Biochemist: The target is the 4-vinyl reductase 4VR from Hippea: MDKKLKEVCLDVDTECVLSHICYRYAAMVMSGLVEALEYFGGKQGTKVLRRILAKRIPMEMMEAMEVDPSLLKKFTKEDISKLLPEMIKSKGGPDLSIDMLSDGQIKFTLNECHFLPYSKSKGFCNITAGLMLGFAQMLSGKPMDIEEIQTIAKGGENCVFIAKPKF

The starting binder is a nanobody, numbered sequentially along its chain: QVQLQESGGGLVQAGGSLRLSCAASGNISFIDTVGWYRQAPGKEREFVAGIEDIERYYADSVKGRFTISRDNAKNTVYLQMNSLKPEDTAVYYCAADDDTDDKYYWGQGTQVTVSS

Folding the sequences together gives this model.
Amino acid sequence: MDKKLKEVCLDVDTECVLSHICYRYAAMVMSGLVEALEYFGGKQGTKVLRRILAKRIPMEMMEAMEVDPSLLKKFTKEDISKLLPEMIKSKGGPDLSIDMLSDGQIKFTLNECHFLPYSKSKGFCNITAGLMLGFAQMLSGKPMDIEEIQTIAKGGENCVFIAKPKF
Amino acid sequence: QVQLQESGGGLVQAGGSLRLSCAASGNISFIDTVGWYRQAPGKEREFVAGIEDIERYYADSVKGRFTISRDNAKNTVYLQMNSLKPEDTAVYYCAADDDTDDKYYWGQGTQVTVSS
Repeated sequence: MDKKLKEVCLDVDTECVLSHICYRYAAMVMSGLVEALEYFGGKQGTKVLRRILAKRIPMEMMEAMEVDPSLLKKFTKEDISKLLPEMIKSKGGPDLSIDMLSDGQIKFTLNECHFLPYSKSKGFCNITAGLMLGFAQMLSGKPMDIEEIQTIAKGGENCVFIAKPKF
Repeated sequence: QVQLQESGGGLVQAGGSLRLSCAASGNISFIDTVGWYRQAPGKEREFVAGIEDIERYYADSVKGRFTISRDNAKNTVYLQMNSLKPEDTAVYYCAADDDTDDKYYWGQGTQVTVSS
């Protein structure tokens, strides 16, 4: 479903309150769908979900942040790994850090979870993992896998994901 | 399970072209990601190109010279290598990701030699 936050919510005049209600509703539905996917599809189901999100969401987020993708071609991947978290934070996104490791792995650390105020479902961790996987593939220029190390929703101090090359 | 067979390697002069093929057989319904690696003598194996669904990935060293493609009717992935350089001399391996676990499947490799 191609949707903007405005298209999911009702009228502009009550937009702030209604957008919170719409976000909670969307979070509940997404959590339920992810849980159903895990129940019926197991590990394969969540792997496919993360792959689908990795292909779609980073591009849509770059458009939403009004960032010209061609500008990123002028920077090294190390520079982009430092700029991307700042751009995300400047647009109201979570506190993210990206560490490019010497063995080709990429470590993502998020010190807050913007889903927790609206949903206690652990299913959102798969959505975050898919987004981090998408950034990892953009930064590395090759197919990657993503591993969830710990998350705030599951009792961690922060959220940590490690991406590594598939091959 | 999954078997991968590379073909199309050989000896070619610098500036020339080769097309490698990676044919997949066995239980291939769950293979979405296929990649090419290469290993030159005395060096570590390195990523060359990959295809995941419709997305294509290339190492910087081959970008613009190599093209990866897939023929789903033949269950075959191709690597078109143009403007070959002596530095491209290596054994080229194809690999596939099995979405049912974390195992990768590898072919036996095909030698590409680029003479100056």

Where do they meet?

Structural biologist: At a largely basic site. Target helices supply K43, Q44, K47, R51, K55 and Q137, a strand supplies D145, and loops supply G141, K142, P143, K166 and F167. All structures and binding effects here are inferred by computation, not observed.

Biochemist: The first candidate is F30I+Y58N+Y104F. Binder F30 rests against target Q44, Y58 grazes target G141, and Y104 hydrogen-bonds to target D145 while touching K166 and F167. Do these mutations make the binder less effective?

Structural biologist: Yes, it is predicted to be less effective. No reliable pose emerges, so contacts cannot say why.

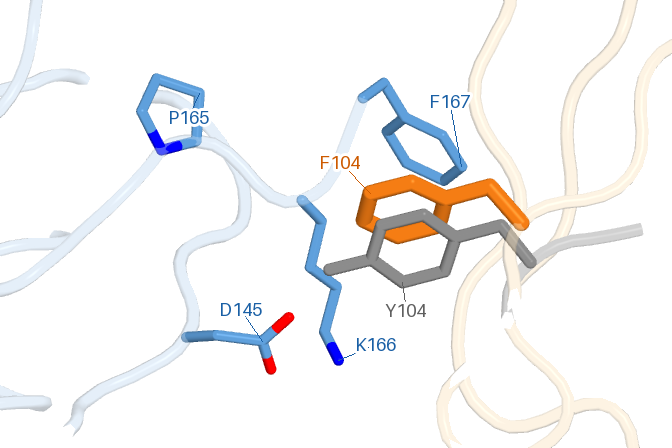
Y104F beside target D145, K166 and F167, with the old side chain gray, the new one orange and target residues blue. Here and below, any dashes link polar atoms that lie close in one sampled model; a bond that most other predictions lack is treated as absent in the text.

Biochemist: Next is F30N+D53W+D97Q. Besides F30's contact, binder D53 forms a salt bridge with target K55, and D97 with target K47 and K166. True or false: this binds less well than the baseline.

Structural biologist: True, as predicted. Its placement is uncertain, but removing acids that face lysines plausibly hurts.

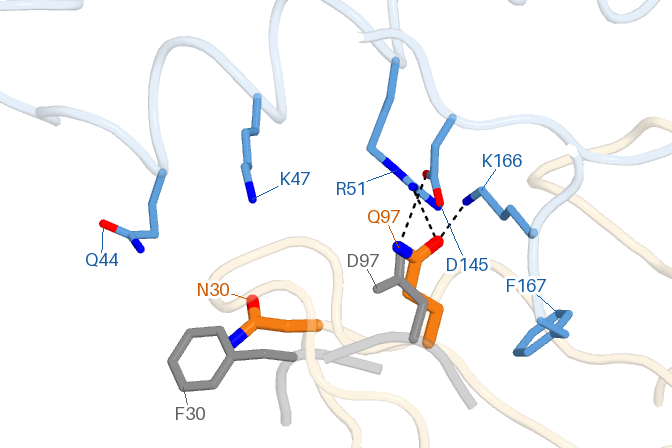
D97Q and F30N with target Q44, K47, R51 and K166.

Biochemist: Binder D97 also touches target F167 and sits near the like-charged target D145. Does D97F alone weaken binding?

Structural biologist: Yes, in the prediction, which finds no dependable pose. In these surroundings, a ring apparently cannot repay the lost salt bridges.

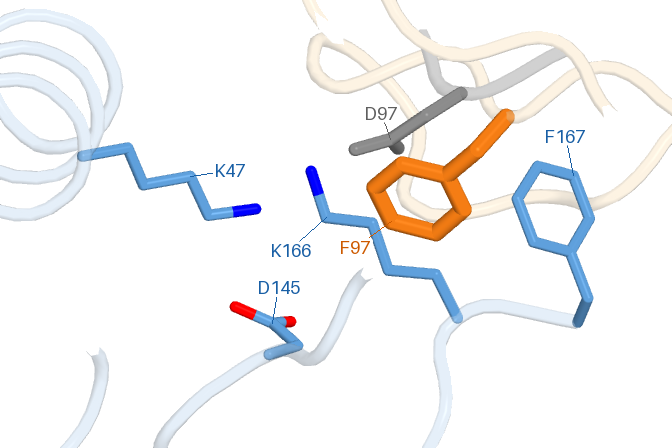
D97F with target K47, D145, K166 and F167.

Biochemist: Take D53E+Y57H+D102Y. Binder D53 and D102 pair with target K55 and K43, respectively. Y57 hydrogen-bonds to target Q137 and lies against G141, K142 and P143. What's the likely effect on binding?

Structural biologist: It is expected to diminish. Without a trustworthy pose or separate mutations, the cause stays open.

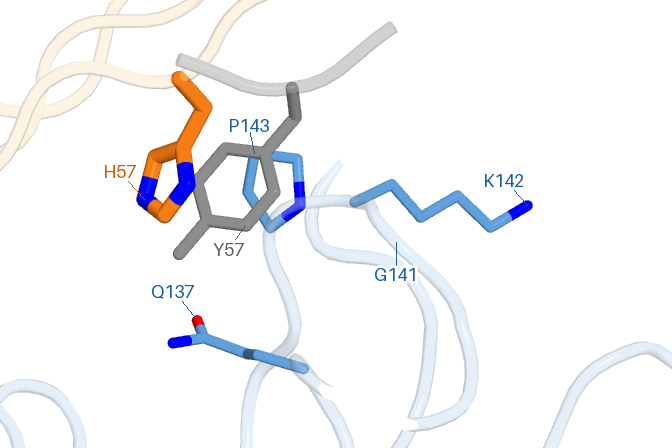
Y57H with target Q137, G141, K142 and P143.

Biochemist: Does T100D, at a CDR3 residue that only brushes target Q44, make the binder less effective?

Structural biologist: No, it is predicted to be about equally effective, and is not kept. D100 still only brushes Q44. Binder D102 gains a salt bridge to target K47 while D32 loses one to target K55, perhaps an even trade.

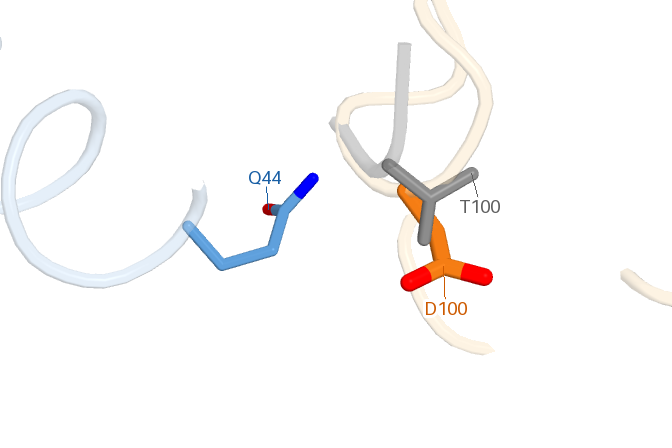
T100D with target Q44.

Biochemist: In T33D+A96G, the binder's original T33 nestles against target P143, K166 and F167, and A96 skims F167. True or false: binding falls below the baseline's.

Structural biologist: True, computed binding is weaker, with no settled pose. A charge may be unwelcome against proline and phenylalanine, or glycine may loosen CDR3.

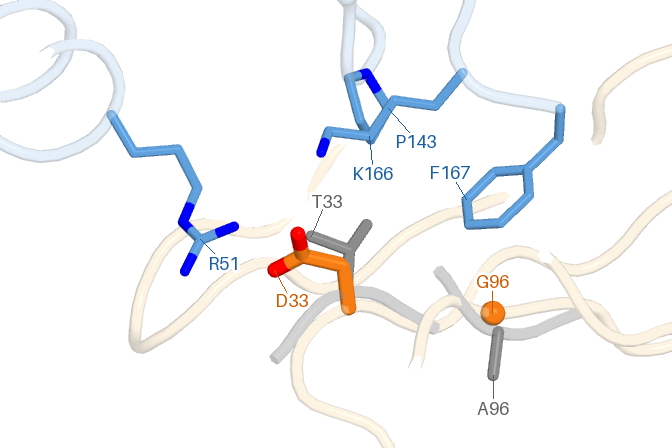
T33D+A96G laid onto the baseline's pose, with target R51, P143, K166 and F167.

Biochemist: Y104F by itself removes the hydroxyl that bonds to target D145. Does it weaken binding?

Structural biologist: Yes, according to the prediction. The pose is unresolved, but a bulky ring beside that carboxylate may be tolerable only if it offers a hydrogen bond.

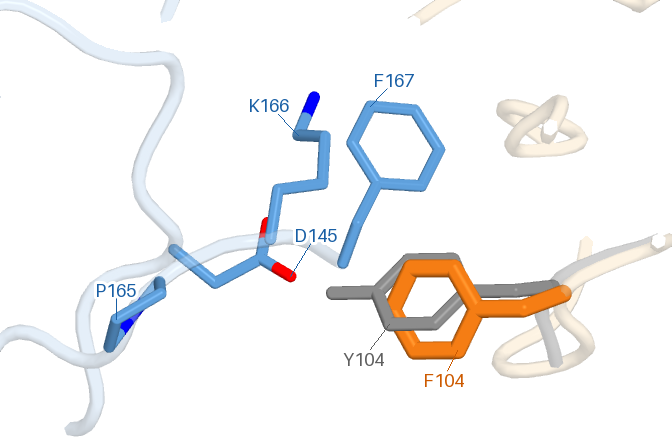
Y104F with target D145, P165, K166 and F167.

Biochemist: F30D+D101G+Y104S replaces the rings facing target Q44 and D145, plus an acid that scarcely reaches target K47. What's that likely to do?

Structural biologist: Little, by prediction, so the starting design remains the baseline. D30 has no stable contact, G101 grazes target D145, and S104 grazes target K166 and F167. Binder E55 gains contact with target K55 as E52 loses it, and binder D32 and D97 lose salt bridges to target K55 and K47. These contacts don't explain the tie, but tyrosine at 104 seems dispensable in this combination.

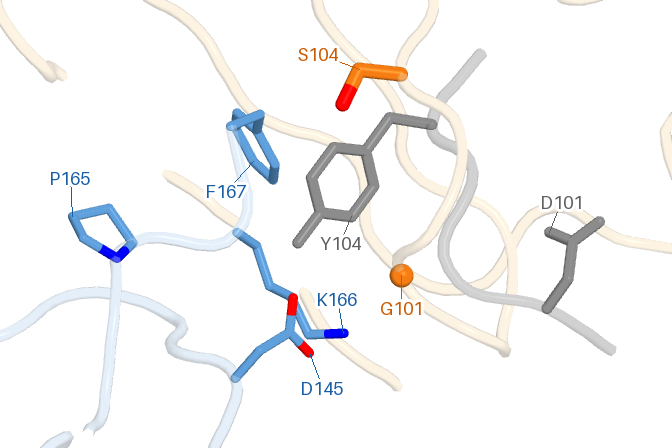
Y104S and D101G with target D145, K166 and F167.

Biochemist: F30Y+Y57F adds a hydroxyl to the ring on target Q44 and removes the one bonded to target Q137. Is the binder less effective?

Structural biologist: No, it is predicted to be more effective, and becomes the baseline. Y30 still rests on target Q44, while F57 lies against target Q137, G141, K142 and P143. Packing may matter more than hydrogen bonding at 57, though neither mutation can be credited alone.

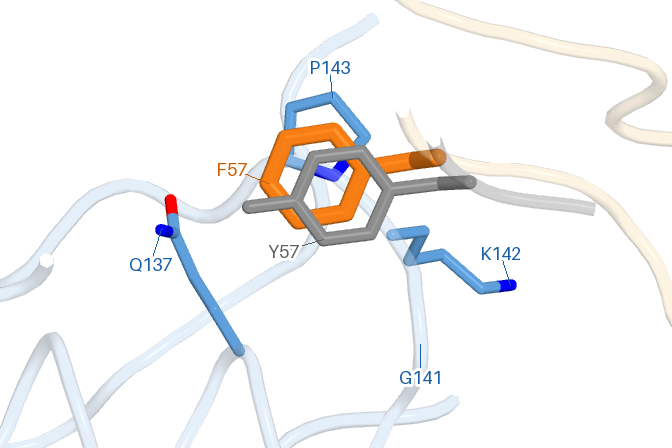
Y57F with target Q137, G141, K142 and P143.

Biochemist: On this baseline, D97 still pairs with target K47 and K166. True or false: with D97F, it no longer binds as well.

Structural biologist: True, modelled binding drops, and no convincing pose appears. The lost charge pairs again seem to go uncompensated.

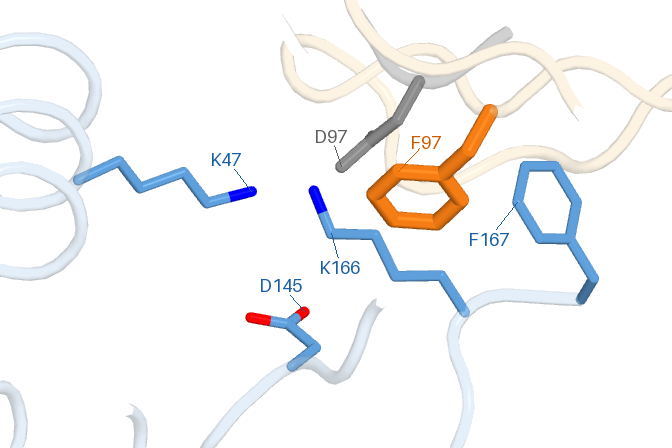
D97F with target K47, D145, K166 and F167.

Biochemist: Consider D32H+I54D+Y104V. Binder D32 forms a salt bridge with target R51, I54 lightly touches target K55, and Y104 retains its contacts with target D145, K166 and F167. Does this weaken binding?

Structural biologist: No, it strengthens predicted binding, and all three mutations carry forward. H32 hydrogen-bonds to and leans on target R51, which gains a salt bridge from binder D53. D54 only skims target K55, and V104 sits against target F167. Binder T33 and Y37 lose hydrogen bonds to target K166. Valine may preserve useful packing with less bulk, but its contribution isn't isolated.

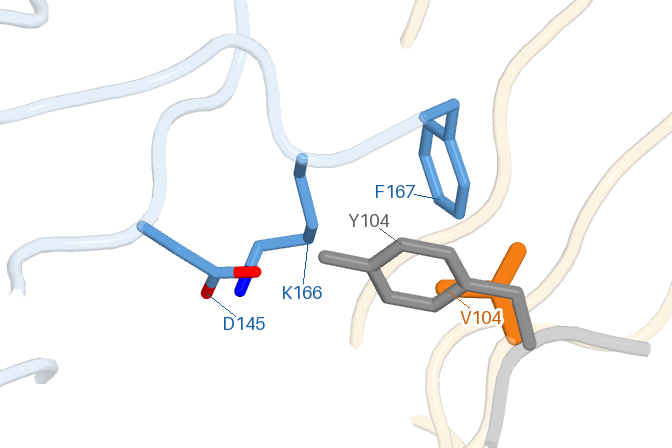
Y104V with target D145, K166 and F167.

Biochemist: What's Y30F+V34I+G50R likely to do? Binder Y30 contacts target Q44, V34 just reaches target F167, and G50 has no consistent partner.

Structural biologist: Diminish predicted binding greatly. There is no reliable pose to inspect, though arginine may not fit where glycine sits.

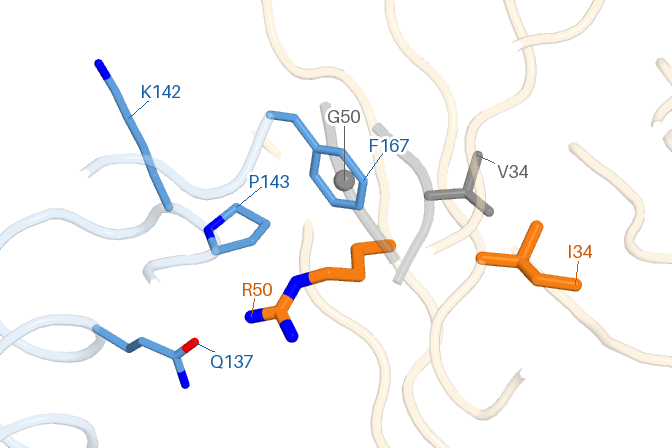
G50R and V34I with target Q137, K142, P143 and F167.

Biochemist: Now D53A+D98F+D102F. Binder D53 pairs with target R51 and K55, D98 has a backbone hydrogen bond with target K47, and D102 pairs with target K43 and K47. Is this candidate less effective?

Structural biologist: Yes, far less in the prediction, with its placement undetermined. Stripping three acids from opposite a basic helix probably costs much of the electrostatic attraction.

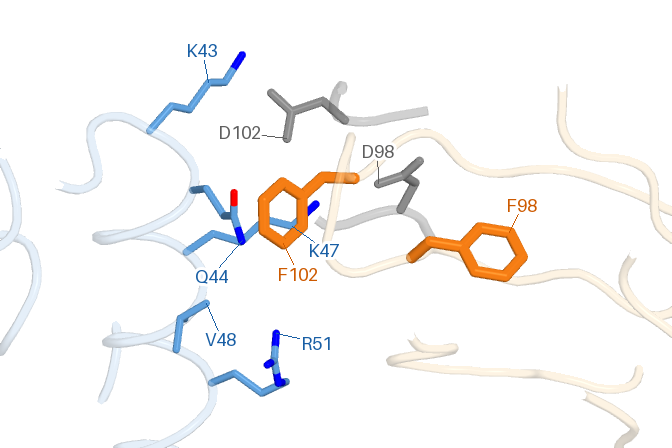
D102F and D98F laid onto the baseline's pose, with target K43, Q44, K47 and R51.

Biochemist: G50Y alone changes that CDR2 glycine with no regular target contact. True or false: it binds less well than the baseline.

Structural biologist: True, it is expected to bind far less well. No credible pose emerges, but together with the arginine candidate, this suggests little room at 50.

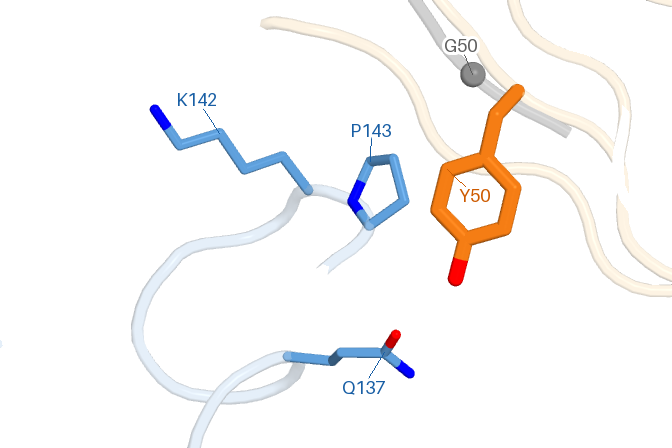
G50Y with target Q137, K142 and P143.

Biochemist: In the baseline carrying V104, D97 still bridges target K47 and K166, close to D145. Does D97F weaken binding here?

Structural biologist: No, it strengthens predicted binding and is kept. F97 presses against target D145, K166 and F167, without aspartate's repulsion from D145. Binder T33 regains its hydrogen bond to target K166, and D99 adds a backbone hydrogen bond with target Q44. However, binder D102 approaches target D145, and binder D53 and T100 lose packing against target K55 and Q44.

Since D97F fares worse without D32H+I54D+Y104V, its benefit depends on something in that set. Positions 97 and 104 both touch target F167, so shrinking 104 may make room for the ring.

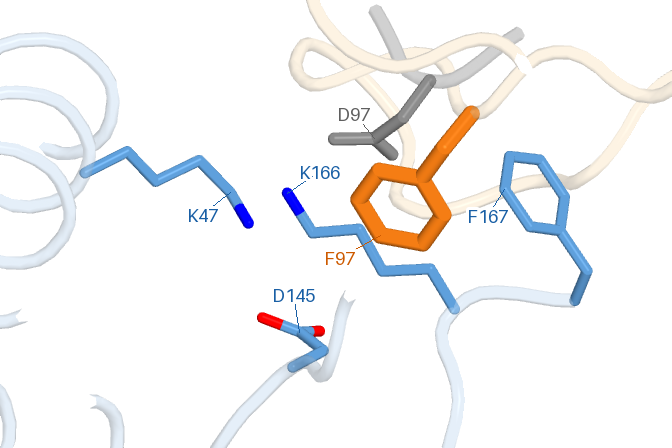
D97F with target K47, D145, K166 and F167.

Biochemist: Which design is best overall?

Structural biologist: The one with F30Y+D32H+I54D+Y57F+D97F+Y104V. It is predicted to bind far better than the start, with moderate confidence in its interface. Its sequence is: QVQLQESGGGLVQAGGSLRLSCAASGNISYIHTVGWYRQAPGKEREFVAGIEDDERFYADSVKGRFTISRDNAKNTVYLQMNSLKPEDTAVYYCAAFDDTDDKVYWGQGTQVTVSS

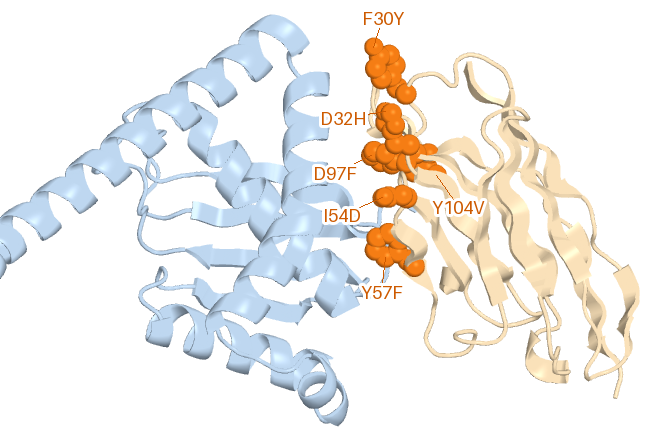
The final complex, with the target pale blue, the binder pale orange and side chains that differ from the start as orange spheres.

Biochemist: What does this target want from a binder?

Structural biologist: The predictions favor a mostly nonpolar cradle for target F167, made of binder T33, Y37, A95, F97, V104 and W106. Binder F47 and F57 lay aromatic rings over target K142 and P143, while binder Y30 and H32 meet target Q44 and R51.

They also favor acids opposite the target's positive charges. Naming the binder first, E52 pairs with K166, D53 and D99 with R51, D54 with K55, and D102 with K43 and K47.

They disfavor bulky residues at 50, removing several acids together, T33D+A96G, and phenylalanine at 104 in the starting design. Phenylalanine at 97 is favored only alongside H32, D54 and V104, so a rejected mutation can deserve another look once its neighbors change.